The target is a YD repeat-containing protein from Streptomyces.

Target sequence: MYREFLTPDDEEVYEATGEWPDSDESGARVLNLRDLSGQSLIFSYDSLARSVRIRWTDHQGTEVLDCFRESATRLSFTSGSSSKHISIDFNMGECTGTMEIQLTPILSVRDRVMFQ

Starting binder sequence: SYKFKGKPVNPKVEKELIKKADILTKTAPKKMGKEAYRDALARFIRALKDYIEDTGSPELIKVAKEFKKEQKKILKKMGIDEDSVGLDFNFDDN

In silico complex, binder last:
């Protein structure tokens, strides 16, 4: 069964993050983002393959997380009064998931997978 | 064995799947490392198979047949096992 991965267009991403997505060699969209402390997030999403990849490097250059997730169904960017977030929903059949990435002020990732 | 679910084809998705197949045939093998290419290819093949099974798109079936032929050559050259990417699909009767 094909479940569509709903992603924002490039203009929406730019308005939310200040960054224009690039394409990698396979055609996935790539964002290079930084938090206020200089930590780096390389965030990739592929609407056709329905996947995301998160590569988080701290301010000293240490890789904190390299995470790949499949079966994504929705990508959204949200802004609160003091923070910006990336939200991804997943449907893996017998499991659902959510991932919340706080971009500002300090990078953090909350990832949940639940049986349904 | 294949009975398509009869969902309508979204022309935007169909066009983008055709474009991605072309990238993965003509551009990506020359620019990606073996492991990254294998992973990107396996993910794309799953998406393509799922969409064809849902829609029965004649255009995507034609693209998938040609794609499979091209990928056999590319995977042999790169030393990638066809089974590792799910290249065993067959839509010949449709």
């Amino acid at each position: 069964m094909y479940r569509e991965f709903l992603t924002p267009d490039d203009e929406e991403v730019y308005e939310a993050t200040g960054e224009w997505p690039d394409s990698d060699e396979s055609g996935a969209r790539v964002l290079n983002l930084r938090d206020l402390s200089g930590q780096s997030l390389i965030f990739s999403y592929d609407s056709l393959a329905r996947s995301v990849r998160i590569r988080w490097t701290d301010h000293q250059g240490t890789e904190v997380l390299d995470c790949f997730r499949e079966s994504a169904t929705r990508l959204s960017f949200t802004s609160g009064s003091s923070s910006k977030h990336i939200s991804i929903d997943f449907n893996m059949g017998e499991c659902t998931g959510t991932m919340e990435i706080q971009l500002t002020p300090i990078l953090s990732v909350r990832d949940r997978v639940m049986f349904q | 064995s294949y009975k398509f679910k009869g969902k309508p084809v979204n022309p935007k998705v169909e066009k983008e799947l055709i474009k991605k197949a072309d990238i993965l045939t003509k551009t990506a093998p020359k620019k990606m490392g073996k492991e990254a290419y294998r992973d990107a290819l396996a993910r794309f093949i799953r998406a393509l198979k799922d969409y064809i099974e849902d829609t029965g798109s004649p255009e995507l079936i034609k693209v998938a047949k040609e794609f499979k032929k091209e990928q056999k050559k590319i995977l042999k050259k790169m030393g990638i096992d066809e089974d590792s990417v799910g290249l065993d699909f067959n839509f010949d009767d449709n």

All structures here are predicted, and every binding outcome comes from scoring their interfaces rather than from measurement.

## Candidate 1: p.Ala28Tyr

The mutation p.Ala28Tyr, in the binder's first helix, is predicted to diminish binding. Ala28 only grazes target Glu25, and with tyrosine in its place the model cannot position the binder with confidence. A large ring may not fit where a methyl group sat, though there is no reliable pose to confirm it. The starting sequence remains the working design.

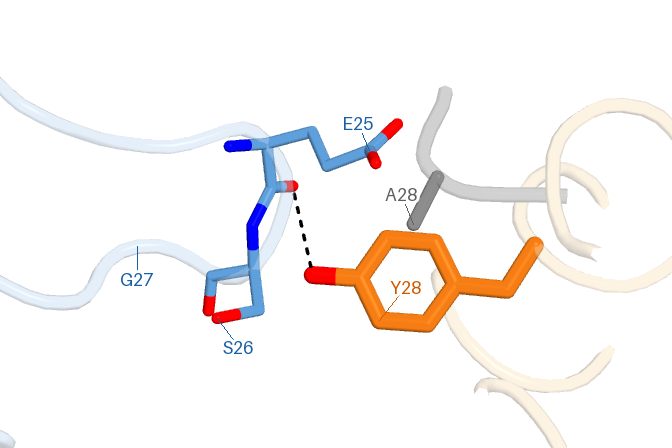
Close-up of p.Ala28Tyr, with the old side chain in gray, the new one in orange and target Glu25, Ser26 and Gly27 in blue. Only one of the repeated predictions is pictured each time, with dashes for its possible hydrogen bonds; the discussion ignores those that don't recur across predictions.

## Candidate 2: p.Tyr51Phe

In helix 2, p.Tyr51Phe is predicted to be harmless but no improvement, and it is not kept. Either ring rests against target Tyr2. Phenylalanine is tyrosine without the hydroxyl, so the ring probably supplies what matters in this contact.

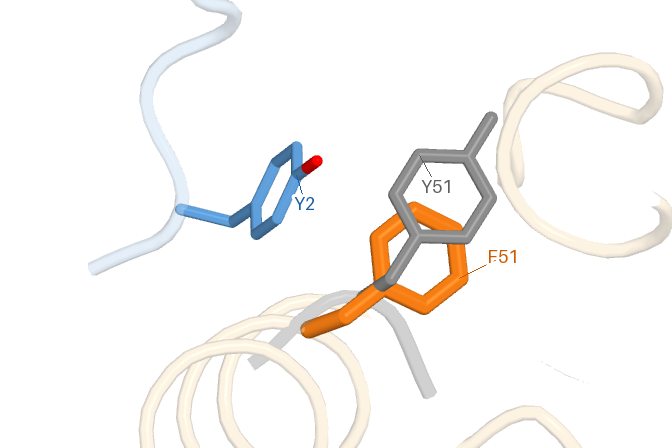
The p.Tyr51Phe mutation beside target Tyr2.

## Candidate 3: p.Glu70Lys

Reversing a charge in helix 3 with p.Glu70Lys leaves the score about level. Neither side chain keeps a stable contact with the target, which may be why either charge is tolerated. The binder retains its Glu70.

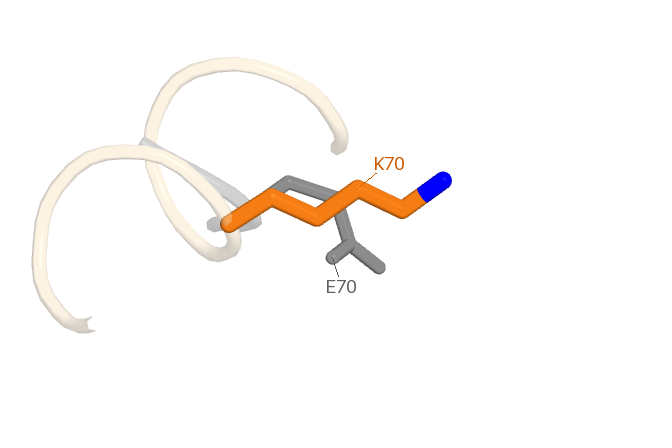
The binder's p.Glu70Lys mutation, with no target residue near enough to draw.

## Candidate 4: p.Asp50Tyr

With p.Asp50Tyr in helix 2, the design is less likely to bind, by the model. Binder Asp50 lies against target Met1 and Tyr2 and forms a salt bridge with target Arg50. The tyrosine variant yields no trustworthy pose and is dropped. Losing the negative charge and adding bulk are both plausible causes.

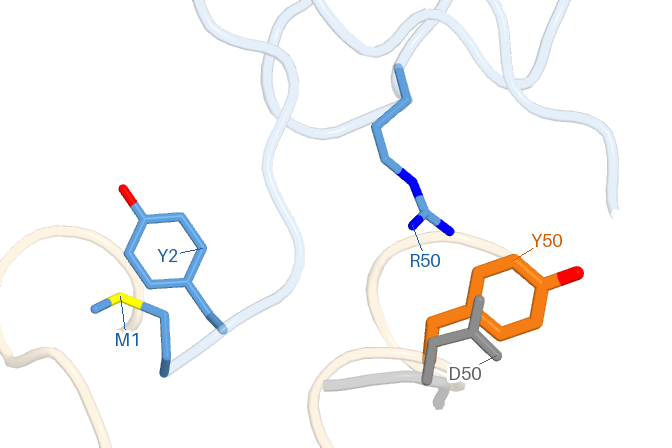
The p.Asp50Tyr mutation with target Met1, Tyr2 and Arg50.

## Candidate 5: p.Lys5Val, p.Lys7Trp and p.Asp50Ile

Together, p.Lys5Val, p.Lys7Trp and p.Asp50Ile are inferior by the score, and none is kept. Both lysines sit in the binder's opening loop and only brush target Met1. Once all three positions turn hydrophobic, the binder's placement becomes uncertain. Removing Asp50 is the feature shared with the previous candidate, which makes it a suspect, but the loop mutations could also contribute.

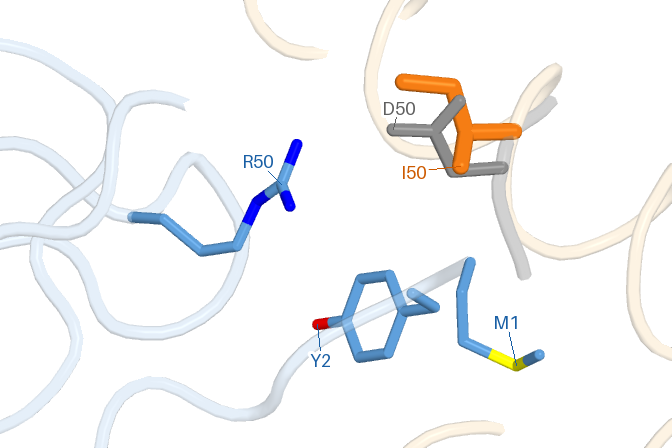
The p.Asp50Ile mutation with target Met1, Tyr2 and Arg50.

## Candidate 6: p.Lys20Arg

The helix 1 mutation p.Lys20Arg is predicted to boost binding greatly. Binder Lys20 forms a salt bridge with target Asp46, hydrogen-bonds to the backbone of target Ser26, and leans on target Ser26 and Leu48. Arginine preserves the salt bridge, the hydrogen bond and the Leu48 contact. It also hydrogen-bonds to the backbone of target Gly27, and its packing shifts from Ser26 to Gly27.

Both side chains are positive, so the gain probably comes from geometry. Arginine's flat guanidinium group spreads its hydrogen-bond donors more widely than lysine's amine, letting it engage an acid and neighboring backbone carbonyls at once. This becomes the working design.

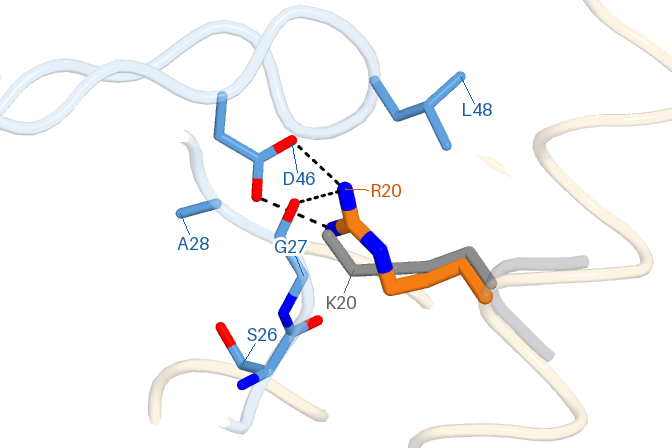
The p.Lys20Arg mutation among target Ser26, Gly27, Ala28, Asp46 and Leu48.

## Candidate 7: p.Glu16Leu, p.Ile23Lys and p.Tyr51Glu

Combining p.Glu16Leu and p.Ile23Lys in helix 1 with p.Tyr51Glu in helix 2 is predicted to be harmful. Leu16 still meets target Leu48, and Lys23 extends the isoleucine's contact with target Ser26 to Glu25 and Gly27. Glu51, however, loses hold of target Tyr2.

Nearby, binder Asp50 stops packing against target Met1 and Tyr2, and binder Asp54 leaves Met1. Binder Lys7 and Arg43 pick up target Tyr2 and Ala49, respectively, while binder Lys5 approaches the like charge of target Arg3. Removing the ring at position 51 may loosen the grip on the target's N-terminus, but that mutation is not tested alone. The set is discarded.

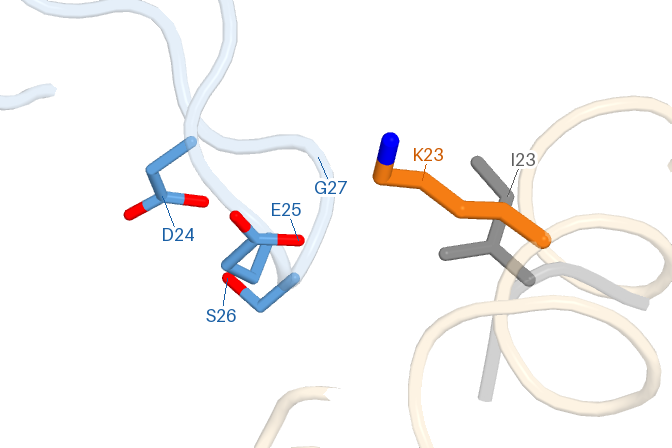
The p.Ile23Lys mutation alongside target Asp24, Glu25, Ser26 and Gly27.

## Candidate 8: p.Asn10Asp, p.Ala36Asp and p.Ala42Val

A design carrying p.Asn10Asp, p.Ala36Asp and p.Ala42Val is superior by the score. The contacts do not explain why. In the opening loop, Asn10 skims target Glu4, and Asp10 puts a negative charge near that acid, which would normally be unfavorable. Positions 36 and 42 in helix 2 have no lasting target contact before or after. Elsewhere, binder Arg43 gains contact with target Ala49, and binder Asp50 loses its salt bridge to target Arg50. All three mutations enter the working design, with no way to assign individual credit.

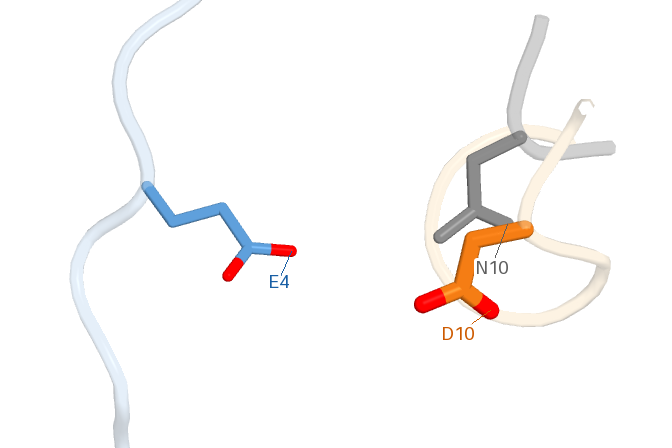
The p.Asn10Asp mutation near target Glu4.

## Candidate 9: p.Gln71Leu

By the model, p.Gln71Leu in helix 3 makes the design far less likely to bind. Neither residue holds a contact with the target, and the only interface change, binder Asp54 settling against target Tyr2, does not account for the drop. An indirect effect on how the binder's helices pack is possible. Gln71 stays.

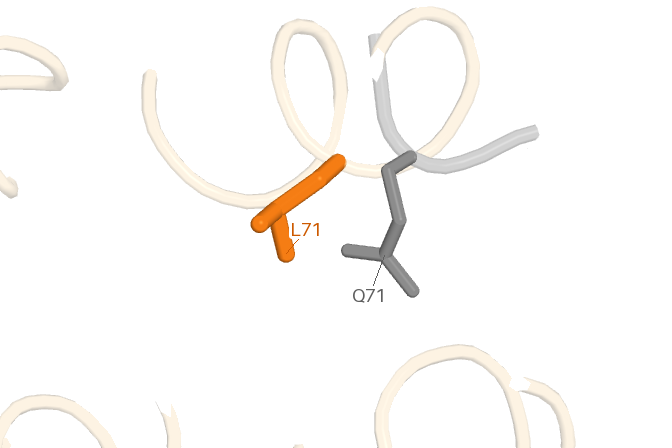
The p.Gln71Leu mutation, with no target residue within drawing range.

## Candidate 10: p.Lys5Ile, p.Val13Leu and p.Met32Tyr

The trio p.Lys5Ile, p.Val13Leu and p.Met32Tyr is predicted to diminish binding sharply. Ile5 gives up a faint contact with target Met1, while Leu13 in helix 1 touches target Tyr2 as valine did. In the loop after that helix, Tyr32 keeps methionine's contacts with target Glu25 and Ser26 and adds hydrogen bonding to Ser26, including its backbone.

Binder Arg20 and Asp54 gain packing against target Ser26 and Tyr2, respectively, and binder Asp50 recovers its salt bridge with target Arg50, but binder Glu16 parts from target Leu48. The larger side chains may shift the fit, though no single mutation can be blamed. Added hydrogen bonds do not guarantee a better prediction, and none of these mutations is kept.

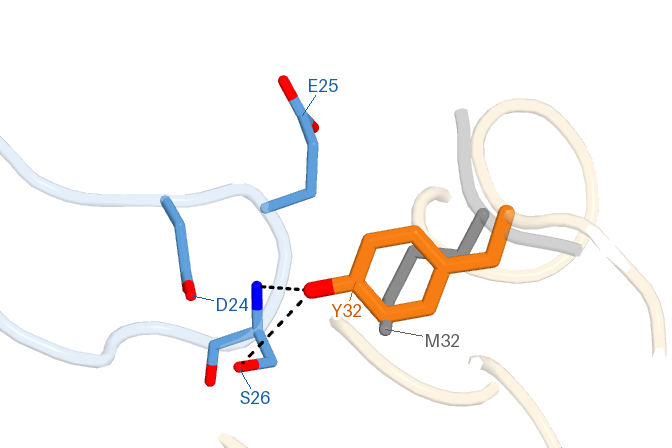
The p.Met32Tyr mutation with target Asp24, Glu25 and Ser26.

## Candidate 11: p.Asp39Asn

Swapping an acid for its amide in helix 2, p.Asp39Asn, is predicted to be helpful. Neither residue steadily touches the target, so direct contacts offer no explanation. The target site includes the acids Glu25, Asp46 and Glu70, and removing a negative charge from the binder might ease longer-range repulsion. Asn39 joins the working design.

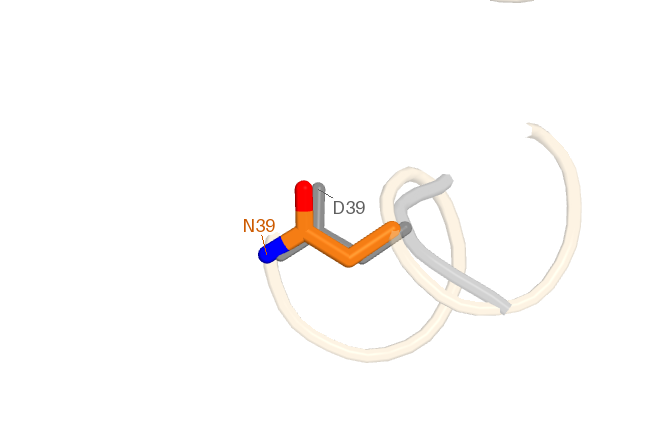
The p.Asp39Asn mutation, with no target residue close enough to show.

## Candidate 12: p.Lys12Glu

The charge reversal p.Lys12Glu in helix 1 is far inferior by the score. Binder Lys12 forms a salt bridge with target Asp9, whereas Glu12 finds no stable partner, and binder Ala47 also loses contact with target Leu48. The likely cause is that an attractive charge pair has become a repulsive one. The working design keeps Lys12.

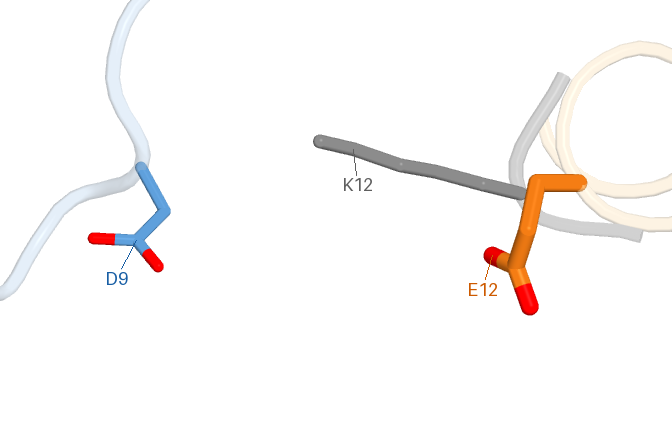
The p.Lys12Glu mutation and target Asp9.

## Candidate 13: p.Met32Thr

At loop position 32, p.Met32Thr is predicted to be very harmful. Methionine lies along target Glu25 and Ser26, and threonine hardly reaches either. A short, branched side chain probably cannot cover this target loop as flexible methionine does, so Met32 is retained.

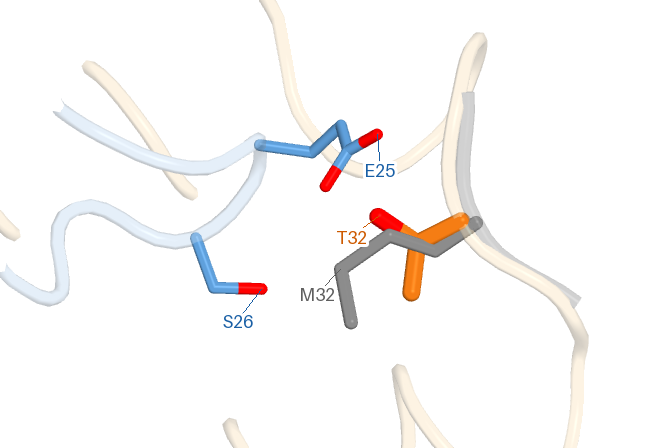
The p.Met32Thr mutation next to target Glu25 and Ser26.

## Candidate 14: p.Glu16Leu

On its own, p.Glu16Leu leaves predicted binding essentially unchanged and is not adopted. Both residues rest on target Leu48, suggesting that the contact relies on side-chain carbons more than on charge. This also hints that the other mutations caused the decline in candidate 7, although the working design has changed since then.

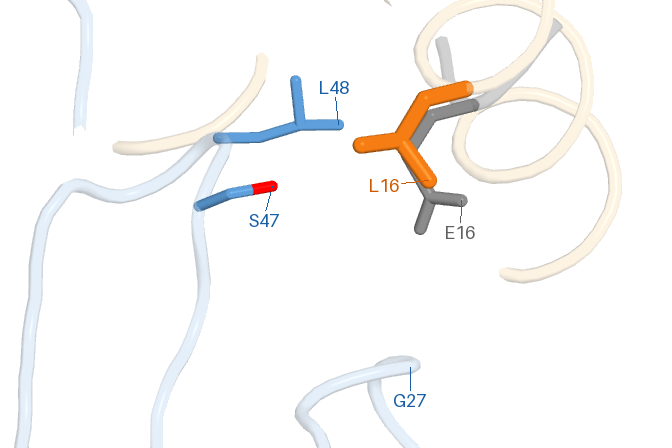
The p.Glu16Leu mutation with target Gly27, Ser47 and Leu48.

## Candidate 15: p.Ala40Tyr

Introducing p.Ala40Tyr in helix 2 makes binding much less likely, by the model. Ala40 makes only glancing contact with target Ser26. Tyrosine presses against target Ser26, Asp46 and Ala49 and hydrogen-bonds to Asp46. Meanwhile, binder Arg43 gains packing against target Glu70, and binder Ala47 comes away from target Leu48.

Target Asp46 is already the salt-bridge partner of binder Arg20, so the ring may crowd a well-arranged site and wedge helix 2 away from Leu48. Ala40 stays.

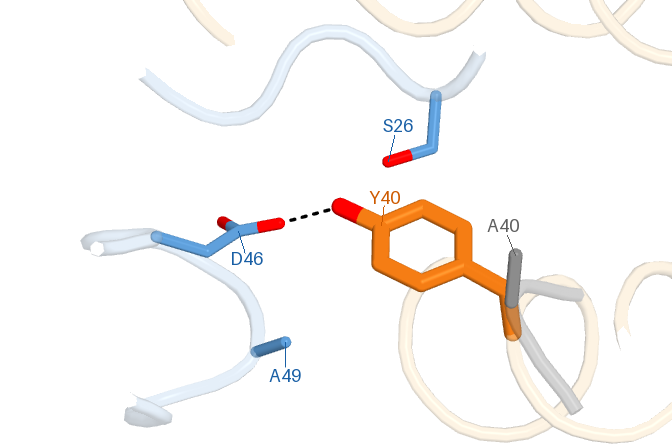
The p.Ala40Tyr mutation among target Ser26, Asp46 and Ala49.

## Candidate 16: p.Arg20Gln, p.Leu24Phe and p.Ala28Ser

Three helix 1 mutations, p.Arg20Gln, p.Leu24Phe and p.Ala28Ser, are together predicted to diminish binding severely. The binder adopts a different pose, in which Gln20 keeps none of arginine's interactions with target Ser26, Gly27, Asp46 and Leu48. Leu24 sat against target Ser26, but Phe24 meets target Ser82 through packing and a backbone hydrogen bond. Position 28 trades a light touch on target Glu25 for one on Ser81.

Glutamine is shorter than arginine and uncharged, so losing that anchor is a reasonable explanation, though the other mutations may share the blame. The working design stands.

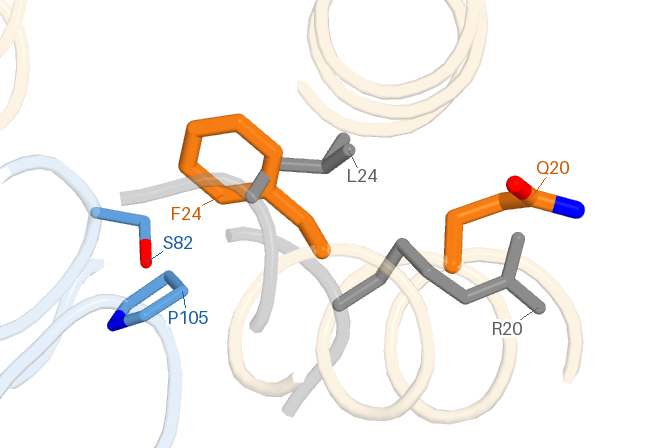
The p.Arg20Gln and p.Leu24Phe mutations, with the old binder overlaid on the new pose and target Ser82 and Pro105 drawn.

## Candidate 17: p.Gly6Lys, p.Lys30Ala and p.Gln71Ile

The combination of p.Gly6Lys in the opening loop, p.Lys30Ala in helix 1 and p.Gln71Ile in helix 3 is inferior by the score and is not kept. None of these positions has a persistent target contact before or after, leaving the result unexplained at the interface. As in candidate 9, a hydrophobic residue replaces Gln71, but here its effect cannot be separated from the others.

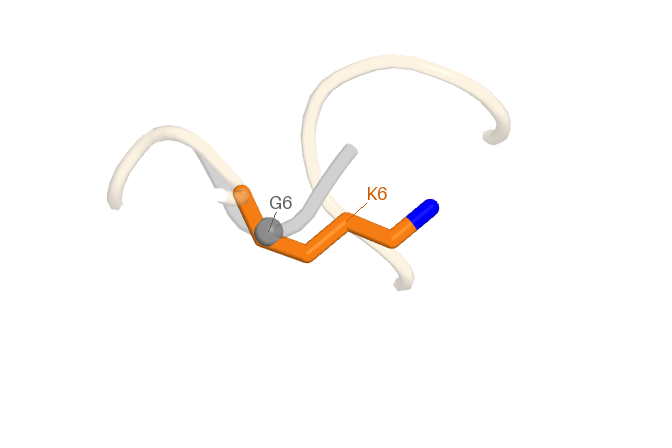
The p.Gly6Lys mutation, with no target residue near enough to appear.

## What the predictions favor

The best design overall is candidate 11, which carries p.Asn10Asp, p.Lys20Arg, p.Ala36Asp, p.Asp39Asn and p.Ala42Val. It is far superior to the start by the score, and its interface is predicted with confidence.

Final binder sequence: SYKFKGKPVDPKVEKELIKRADILTKTAPKKMGKEDYRNALVRFIRALKDYIEDTGSPELIKVAKEFKKEQKKILKKMGIDEDSVGLDFNFDDN

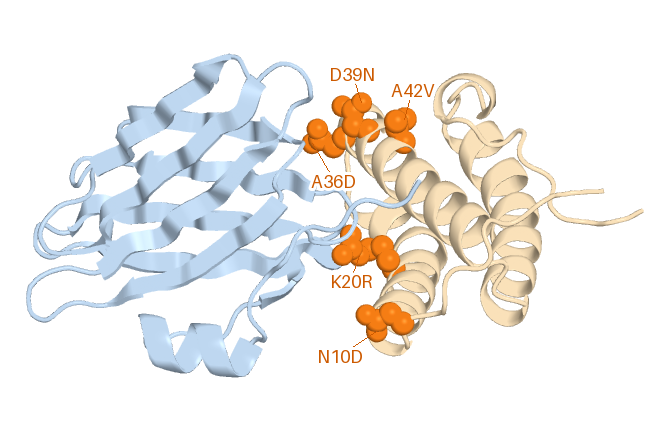
The whole final complex, with the target in pale blue, the binder in pale orange and side chains that differ from the start as orange spheres.

Above all, the predictions favor arginine at binder position 20, where it pairs with target Asp46 and hydrogen-bonds to the backbone of target Ser26 and Gly27. Around it, binder Ile23, Leu24, Lys31 and Met32 cover the target's Glu25–Ser26 loop, with long, flexible methionine strongly preferred to threonine at 32. Binder Glu16, Leu17, Phe44 and Ala47 give target Leu48 a largely nonpolar surface, and position 16 accepts leucine about equally well.

At the target's N-terminus, binder Val13, Asp50, Tyr51 and Asp54 gather around Met1 and Tyr2. The model supports an aromatic ring at 51, either tyrosine or phenylalanine. It also favors keeping aspartate at 50, perhaps for its size and polarity, since the best design lacks its original salt bridge. Positive side chains complete the interface, with binder Lys12 pairing with target Asp9, and binder Arg43 and Arg46 with target Glu70. Outside the direct contacts, neutral asparagine is preferred to aspartate at binder position 39.

The predictions argue against tyrosine at binder positions 28, 40 and 50, an acid at 12, and a hydrophobic replacement for Gln71. They favor well-placed charges and a close fit around the Arg20 site over bulkier side chains, even ones that bring new hydrogen bonds.